The target was the putative monooxygenase ydhR from Pseudonocardia.

Target sequence: MAAMQTFVITFRLHDMTDDGYRALRDELAPAFAELPGLLATVWLADAATGTFGGVHLFTDTGAADAFAESRLFRTVVLCPHLADLRVQRFTVDETTTRRTQPGIRIVPTGAITLWPTAGTRSG

Starting minibinder sequence: MRRVVVYVYIYSPSSGKYYYKSIYFESDDDDYFDYDYVSYLMGRFQDDDDDDDDYYYYEIEDLN

The predicted pose of the binder on its target:
Amino acid sequence: MAAMQTFVITFRLHDMTDDGYRALRDELAPAFAELPGLLATVWLADAATGTFGGVHLFTDTGAADAFAESRLFRTVVLCPHLADLRVQRFTVDETTTRRTQPGIRIVPTGAITLWPTAGTRSG
Amino acid sequence: MRRVVVYVYIYSPSSGKYYYKSIYFESDDDDYFDYDYVSYLMGRFQDDDDDDDDYYYYEIEDLN
Repeated sequence: MAAMQTFVITFRLHDMTDDGYRALRDELAPAFAELPGLLATVWLADAATGTFGGVHLFTDTGAADAFAESRLFRTVVLCPHLADLRVQRFTVDETTTRRTQPGIRIVPTGAITLWPTAGTRSG
Repeated sequence: MRRVVVYVYIYSPSSGKYYYKSIYFESDDDDYFDYDYVSYLMGRFQDDDDDDDDYYYYEIEDLN
């Protein structure tokens, strides 16, 4: 059985306004949402350092490989406005991940929620 | 952790601007992003550029 994979992609912006990045993000997000085998994505922003990116979780190595070879990934890799680009790929420790996110449910339809809501704990 | 860096040089005729960027590819024990695979990806991406007006060149370095 092929293990879940995650990509951690980070970058800084070059020669692109905040509105320009918002437009780019709005264009890319639907494309990510349509990727076969994508389970979840978390988009990162750190205004203090000007660092942005995403964490993208895939159901197995085949889905991760297809993403790495996709036109979408090519767009990210070759975009001149995404400077200092770092692309990390890891195999997910599924057991530990489930144990550390108690608000996550895997339903029979294959849908999962990786991020508990704000009211999941003590709230 | 395997680290491969790609340096990309881009000229955009539409803006008249030159860009230089680096991409660090890193992967865990399974060597998903080794030199040979990154080279394969960059070759495919270059072949897939007929909808793109930009000109680019790249160099790949294995940092391990």

All structures and binding effects described here were computed rather than measured.

For the first candidate, p.Tyr37Trp/p.Arg44Lys/p.Tyr56Asn, predicted binding persisted essentially unchanged from the starting design, which remained the reference. In the binder's helix, Tyr37 and Arg44 had held target Glu69 through hydrogen bonds and a salt bridge. Trp37 lay against target Ala68 instead, and Lys44 only grazed Glu69. Asn56 gave up the tyrosine's contact with target Leu78. The old contacts were apparently dispensable, or were offset by new ones such as binder Ile10 against Leu78.

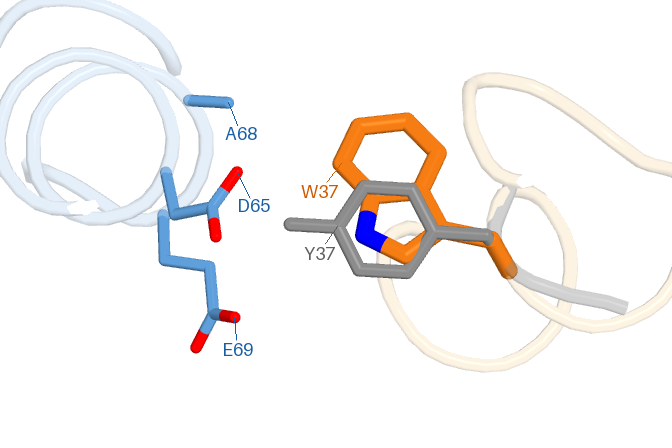
The p.Tyr37Trp change, with the old side chain in gray, the new one in orange, and target Asp65, Ala68 and Glu69 in blue. Here and below, any dashes link polar atoms that lie close in one sampled model; a bond that most other predictions lack is treated as absent in the text.

After p.Tyr19Phe/p.Leu41Ala/p.Tyr56Phe, the binder showed a loss in predicted affinity relative to the reference. Binder Tyr19 had nestled among target His14, Asp15, Pro80 and His81, hydrogen bonding to Asp15. Lacking the hydroxyl, Phe19 lay against target Leu78 and Pro80, and the salt bridge from binder Lys17 to Asp15 disappeared. Ala41 and Phe56 lost hold of target Glu69 and Leu78, respectively, so no single change could be blamed.

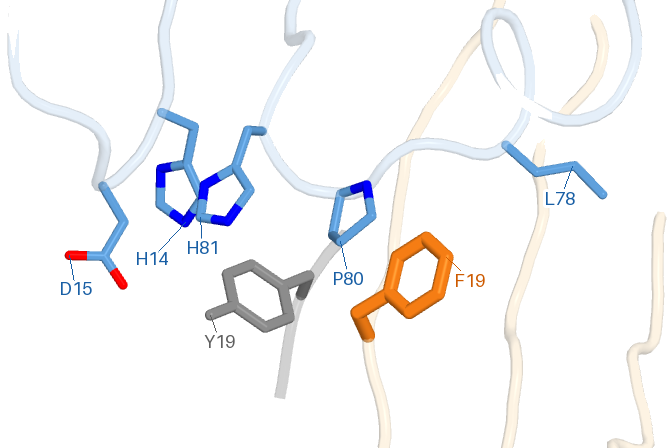
The p.Tyr19Phe change beside target His14, Asp15, Leu78, Pro80 and His81.

The computed effect of p.Lys21Arg was unfavorable for binding. From the binder's second strand, Lys21 had donated hydrogen bonds to the backbone of target Val77, Cys79 and Leu82. Arginine kept them and reached target Pro80, but binder Ile10 lost Pro80, and binder Tyr19 no longer rested against target Asp15 and His81. The bulkier guanidinium group may have crowded its neighbors.

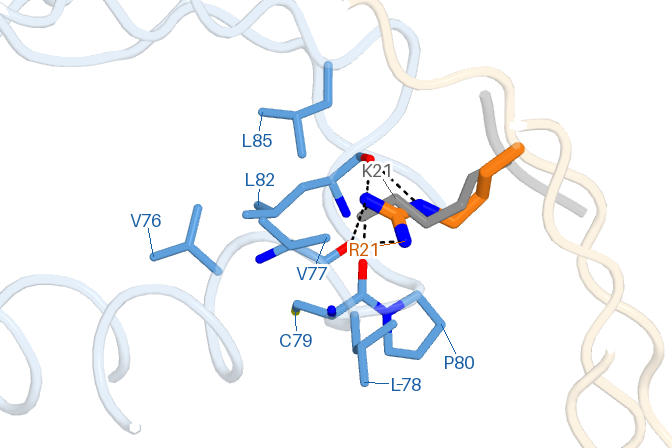
The p.Lys21Arg change with target Val77, Cys79, Pro80, Leu82 and nearby residues.

The p.Val8Glu candidate was predicted to associate with the target far less readily than the reference. Val8, in the binder's first strand, had lightly brushed target Leu78, whereas the glutamate variant could not be placed reliably on the target. A charge in these nonpolar surroundings may have disrupted either the interface or the binder's own fold.

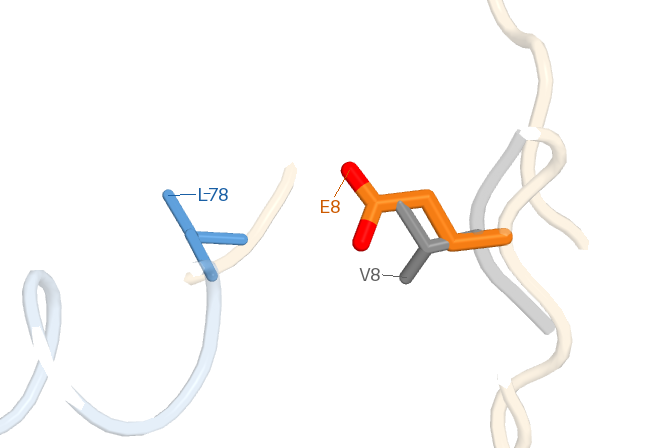
The p.Val8Glu change near target Leu78.

With p.Tyr24Phe, the modelled binder gripped the target about as well as the reference. Both residues paired through their backbone with target Leu85 and Val87 and leaned on target Arg86. This second-strand position helped join the two proteins strand to strand, a role that seemingly needed no hydroxyl.

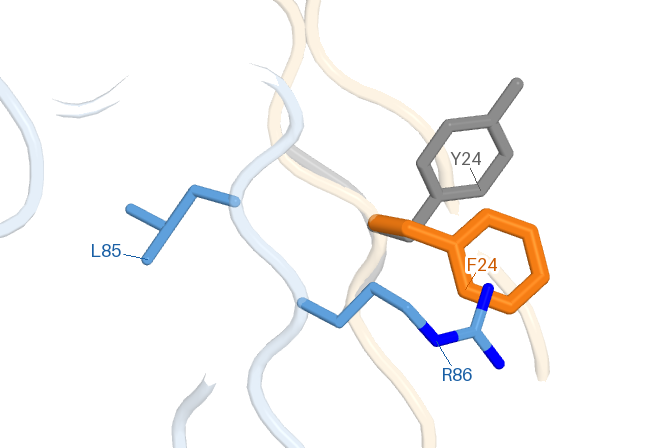
The p.Tyr24Phe change alongside target Leu85 and Arg86.

Computed against the reference, p.Asp54Tyr came out positive for binding. Asp54, in a binder loop, had made no lasting contact with the target. Tyr54 settled against target Pro80, and binder Ile23 also reached target Val77. Aromatic rings stack well on proline, which plausibly explained the gain. This candidate became the reference.

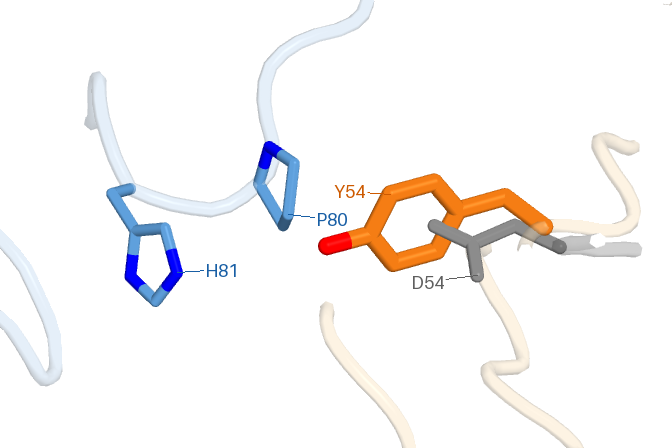
The p.Asp54Tyr change with target Pro80 and His81.

For p.Val8Leu/p.Ser22Thr/p.Asp49Ala, predicted binding improved over the new reference. The longer Leu8 rested against target Leu78, which valine had hardly reached. Thr22 kept the backbone hydrogen bond to target Leu85, while Ala49, in a loop, only skimmed target Arg74 and Leu78. Better hydrophobic packing at position 8 would fit the earlier glutamate result, but that change was not isolated. All three were carried forward in the reference, alongside Tyr54.

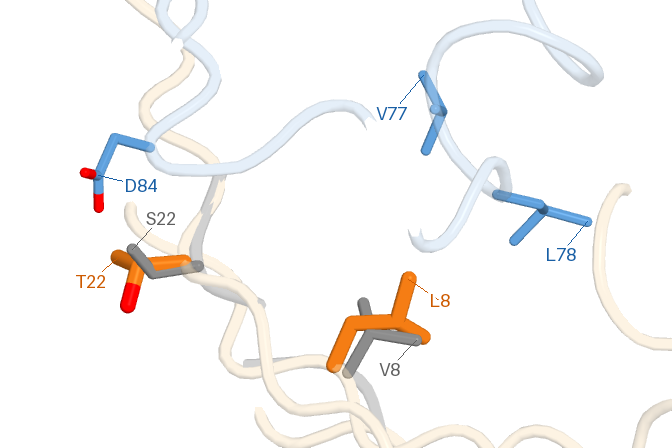
The p.Ser22Thr and p.Val8Leu changes with target Val77, Leu78 and Asp84.

After p.Glu26Lys/p.Leu41Phe/p.Tyr56Arg, the binder showed a large loss in predicted affinity relative to the reference. Binder Glu26 had formed a salt bridge with target Arg86, while Leu41 and Tyr56 had lain against target Glu69 and Leu78. No trustworthy bound arrangement emerged for the candidate. Repulsion between Lys26 and Arg86, excess bulk at position 41 and a charge beside Leu78 were all possible causes.

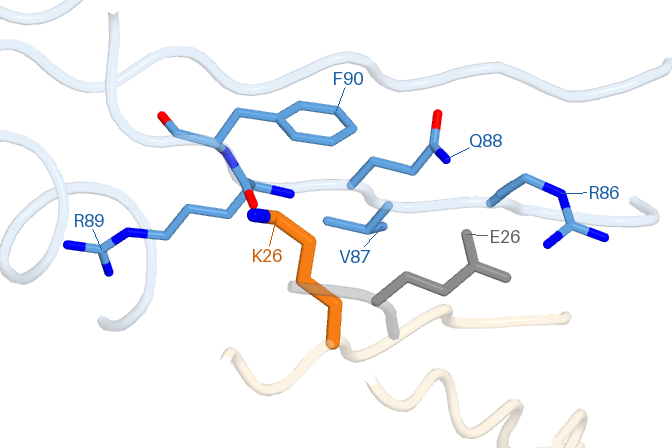
The p.Glu26Lys change, with the candidate laid onto the reference's pose, beside target Arg86 through Phe90.

The computed effect of p.Tyr19Gln/p.Asp28Thr/p.Phe33Ala was strongly unfavorable for binding. Of the tyrosine's partners, Gln19 retained only target Pro80. Thr28 stayed against target Phe90 but lacked the aspartate's hydrogen bonds to target Arg89 and Thr91. Phe33, in a binder loop, had covered target Phe7, Val87 and Arg89, none of which alanine held. Trimming aromatic side chains at both ends of the paired strand probably mattered, though their shares could not be separated.

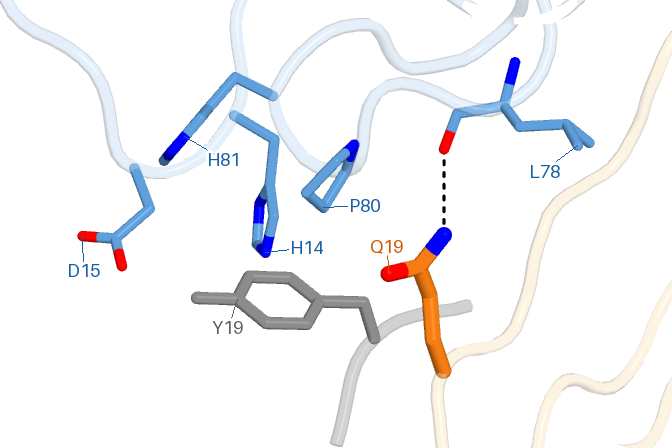
The p.Tyr19Gln change with target His14, Asp15, Leu78, Pro80 and His81.

The p.Asp28Glu candidate was predicted to associate about as readily as the reference. The aspartate's hydrogen bonds to target Arg89 and Thr91 faded to glancing contacts, and its packing against target Phe90 was lost. This binder loop position therefore seemed to contribute less than its contacts suggested.

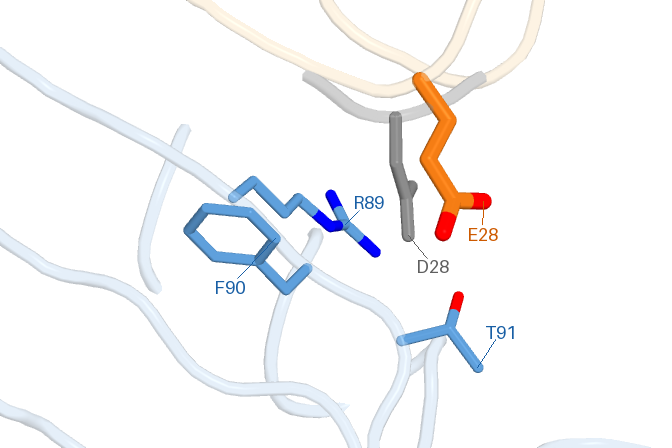
The p.Asp28Glu change next to target Arg89, Phe90 and Thr91.

With p.Glu26Gln, the binder's expected grip on the target stayed about the same. Gln26 lost the salt bridge to target Arg86 but preserved backbone pairing with target Val87 and Arg89 and still touched target Gln88. A negative charge appeared unnecessary here, although that did not show that a positive one would be tolerated.

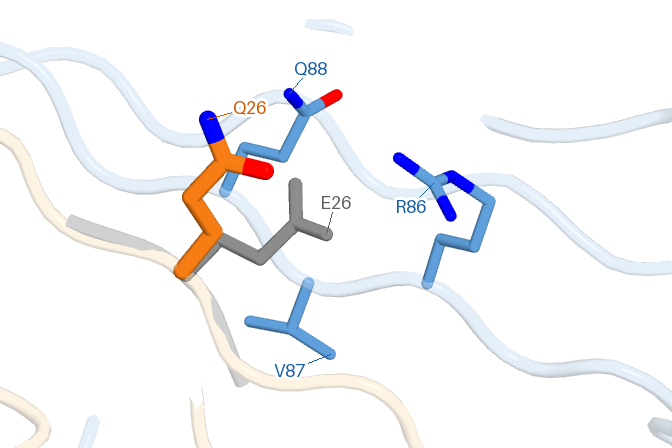
The p.Glu26Gln change alongside target Arg86, Val87 and Gln88.

Computed against the reference, p.Lys21Tyr came out negative for binding. In the reference, binder Lys21 hydrogen bonded to the backbone of target Val76, Val77, Cys79 and Leu82. Tyrosine instead lay against target His14, Pro80 and Ala83 and bonded to the Pro80 backbone, while binder Tyr19 lost target Asp15 and His81. Together with the arginine result, this suggested that lysine's compact ammonium group suited the cluster of carbonyls while leaving room for Tyr19.

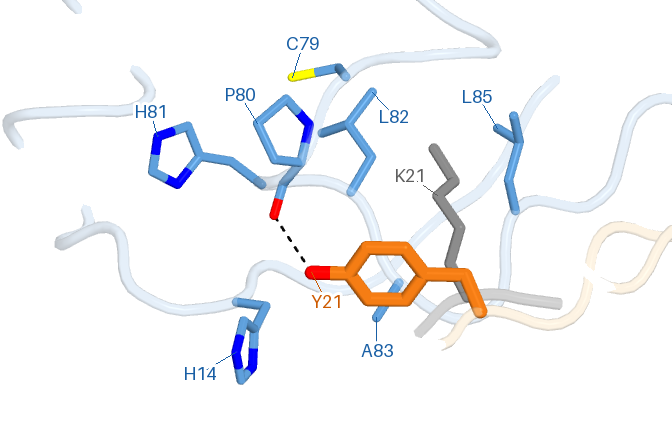
The p.Lys21Tyr change with target His14, Cys79 through Ala83, and Leu85.

For p.Tyr40Asp, predicted binding remained close to that of the reference. Tyr40, in the binder's helix, had only just reached target Glu69, and aspartate made no persistent contact. Binder Arg44 also lost its hydrogen bond to the Glu69 backbone, at little apparent cost.

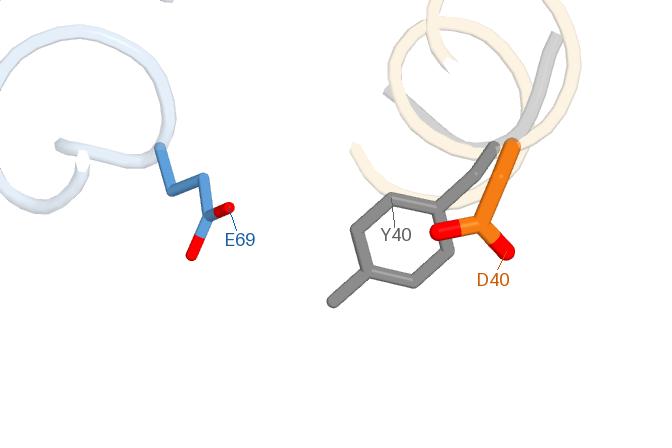
The p.Tyr40Asp change near target Glu69.

After p.Tyr19Leu/p.Phe33Tyr/p.Tyr56Trp, the binder showed a steep drop in predicted affinity relative to the reference. Leu19 held none of the tyrosine's partners. Tyr33 kept target Val87 and Arg89 but lost target Phe7, while Trp56 stayed on target Leu78. Binder Leu8, Ile10 and Lys17 also parted from target Leu78, Pro80 and Asp15, respectively. Removing Tyr19 may have loosened this whole region, but the other changes could have contributed.

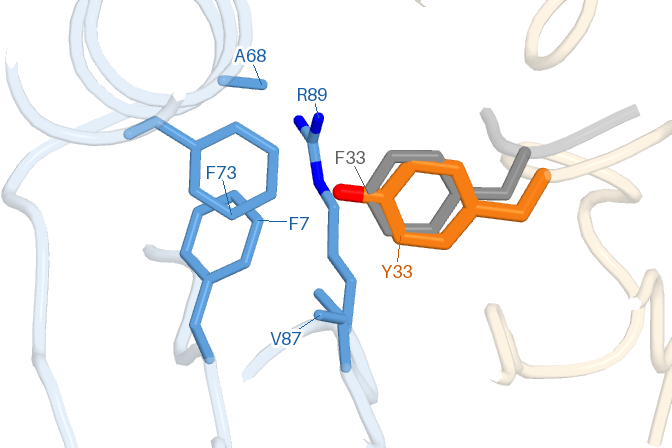
The p.Phe33Tyr change with target Phe7, Ala68, Phe73, Val87 and Arg89.

The computed effect of p.Arg3Glu was neutral for binding. Arg3, in the binder's first strand, had no stable target contact in the reference, whereas Glu3 formed a salt bridge with target Arg86. The new contact brought no evident benefit, perhaps because water competes effectively with ion pairs at the rim of an interface.

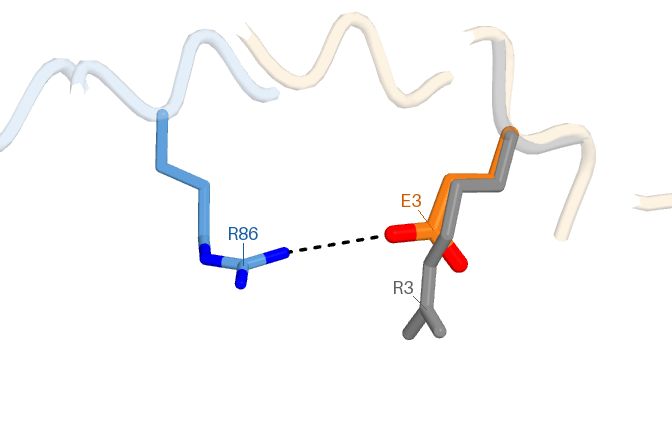
The p.Arg3Glu change beside target Arg86.

The p.Tyr24Leu candidate was expected to associate about as readily as the reference. Like tyrosine, Leu24 made backbone hydrogen bonds to target Leu85 and Val87 and lay along target Arg86, so an aromatic ring did not seem to be required.

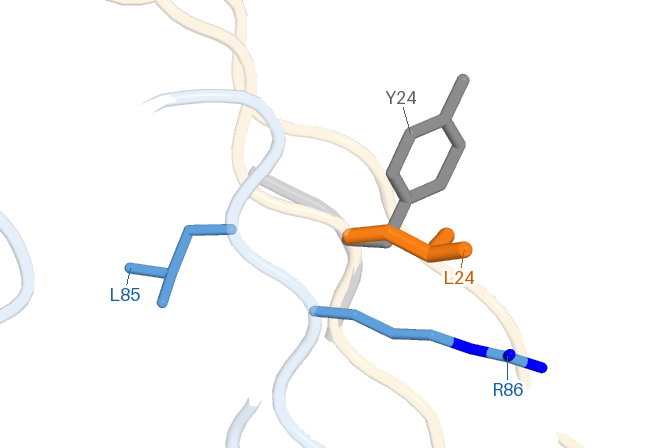
The p.Tyr24Leu change with target Leu85 and Arg86.

With p.Leu41Asn, the modelled binder gripped the target far worse than the reference. Leu41 had rested against target Glu69, and the candidate found no dependable binding position. That contact alone hardly explained so large an effect. Asparagine is polar and poorly suited to helices, so it may have unsettled the binder's helix or its packing. The earlier candidates carrying alanine or phenylalanine here were also consistent with a preference for leucine.

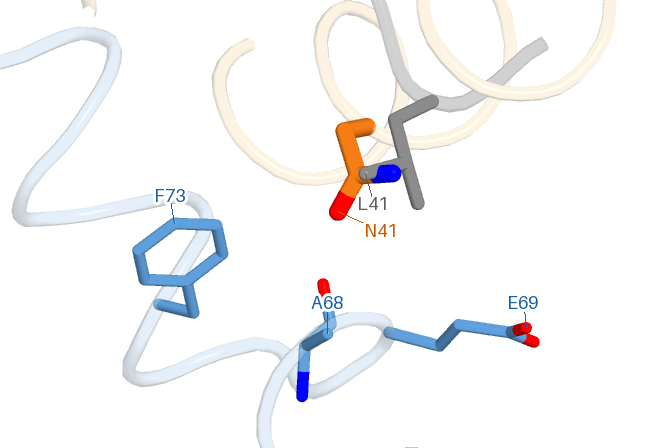
The p.Leu41Asn change, with the candidate laid onto the reference's pose, near target Ala68, Glu69 and Phe73.

Computed against the reference, p.Tyr24Ala came out flat for binding. Even alanine retained the backbone pairing with target Leu85 and Val87 and the contact with target Arg86. As with phenylalanine and leucine, the main chain appeared to do the work at this position.

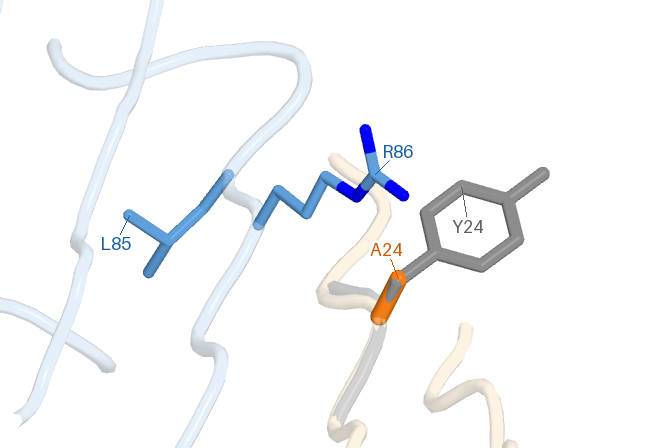
The p.Tyr24Ala change next to target Leu85 and Arg86.

The best design overall was the seventh candidate, which carried p.Val8Leu/p.Ser22Thr/p.Asp49Ala/p.Asp54Tyr relative to the starting design. It was predicted to bind far better than the start, and its interface was modelled with confidence.

Final sequence: MRRVVVYLYIYSPSSGKYYYKTIYFESDDDDYFDYDYVSYLMGRFQDDADDDDYYYYYEIEDLN

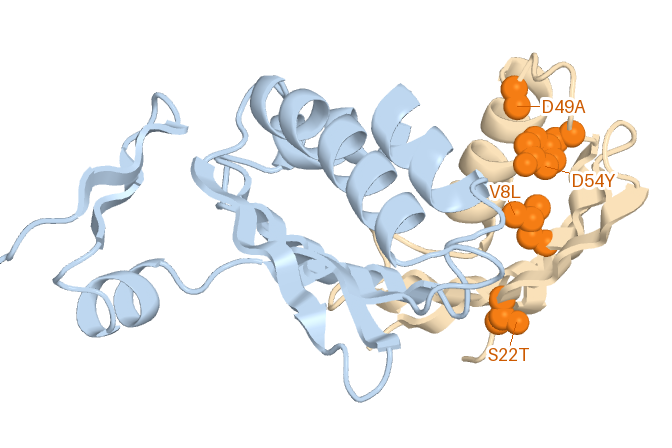
The whole final complex, with the target in pale blue, the binder in pale orange and the side chains that differ from the start as orange spheres.

The predictions favored a binder whose second strand paired with target Leu85, Val87 and Arg89 through the backbone of positions 22, 24 and 26. Side chains there had some latitude: position 24 accepted aromatic, aliphatic and small residues, and position 26 did not need its charge. Nearby, the preferences were tighter. Binder position 21 favored lysine, facing the target's backbone carbonyls between Val76 and Leu82. Tyrosine appeared preferred at 19, between target Asp15 and Pro80, as did phenylalanine at 33, over target Phe7 and Val87, although both were replaced only alongside other changes.

The predicted gains accompanied added nonpolar contact with target Leu78 and Pro80, from tyrosine at binder position 54 and, less certainly, leucine at 8. The binder's helix favored leucine at 41. Binder Ile23, Phe25, Met42 and Phe45 covered the hydrophobic surface around target Phe73, Val77, Leu85 and Val87, but were never varied. The predictions argued against glutamate at 8, asparagine at 41 and bulkier residues at 21, and gave little reason to pursue salt bridges with target Arg86.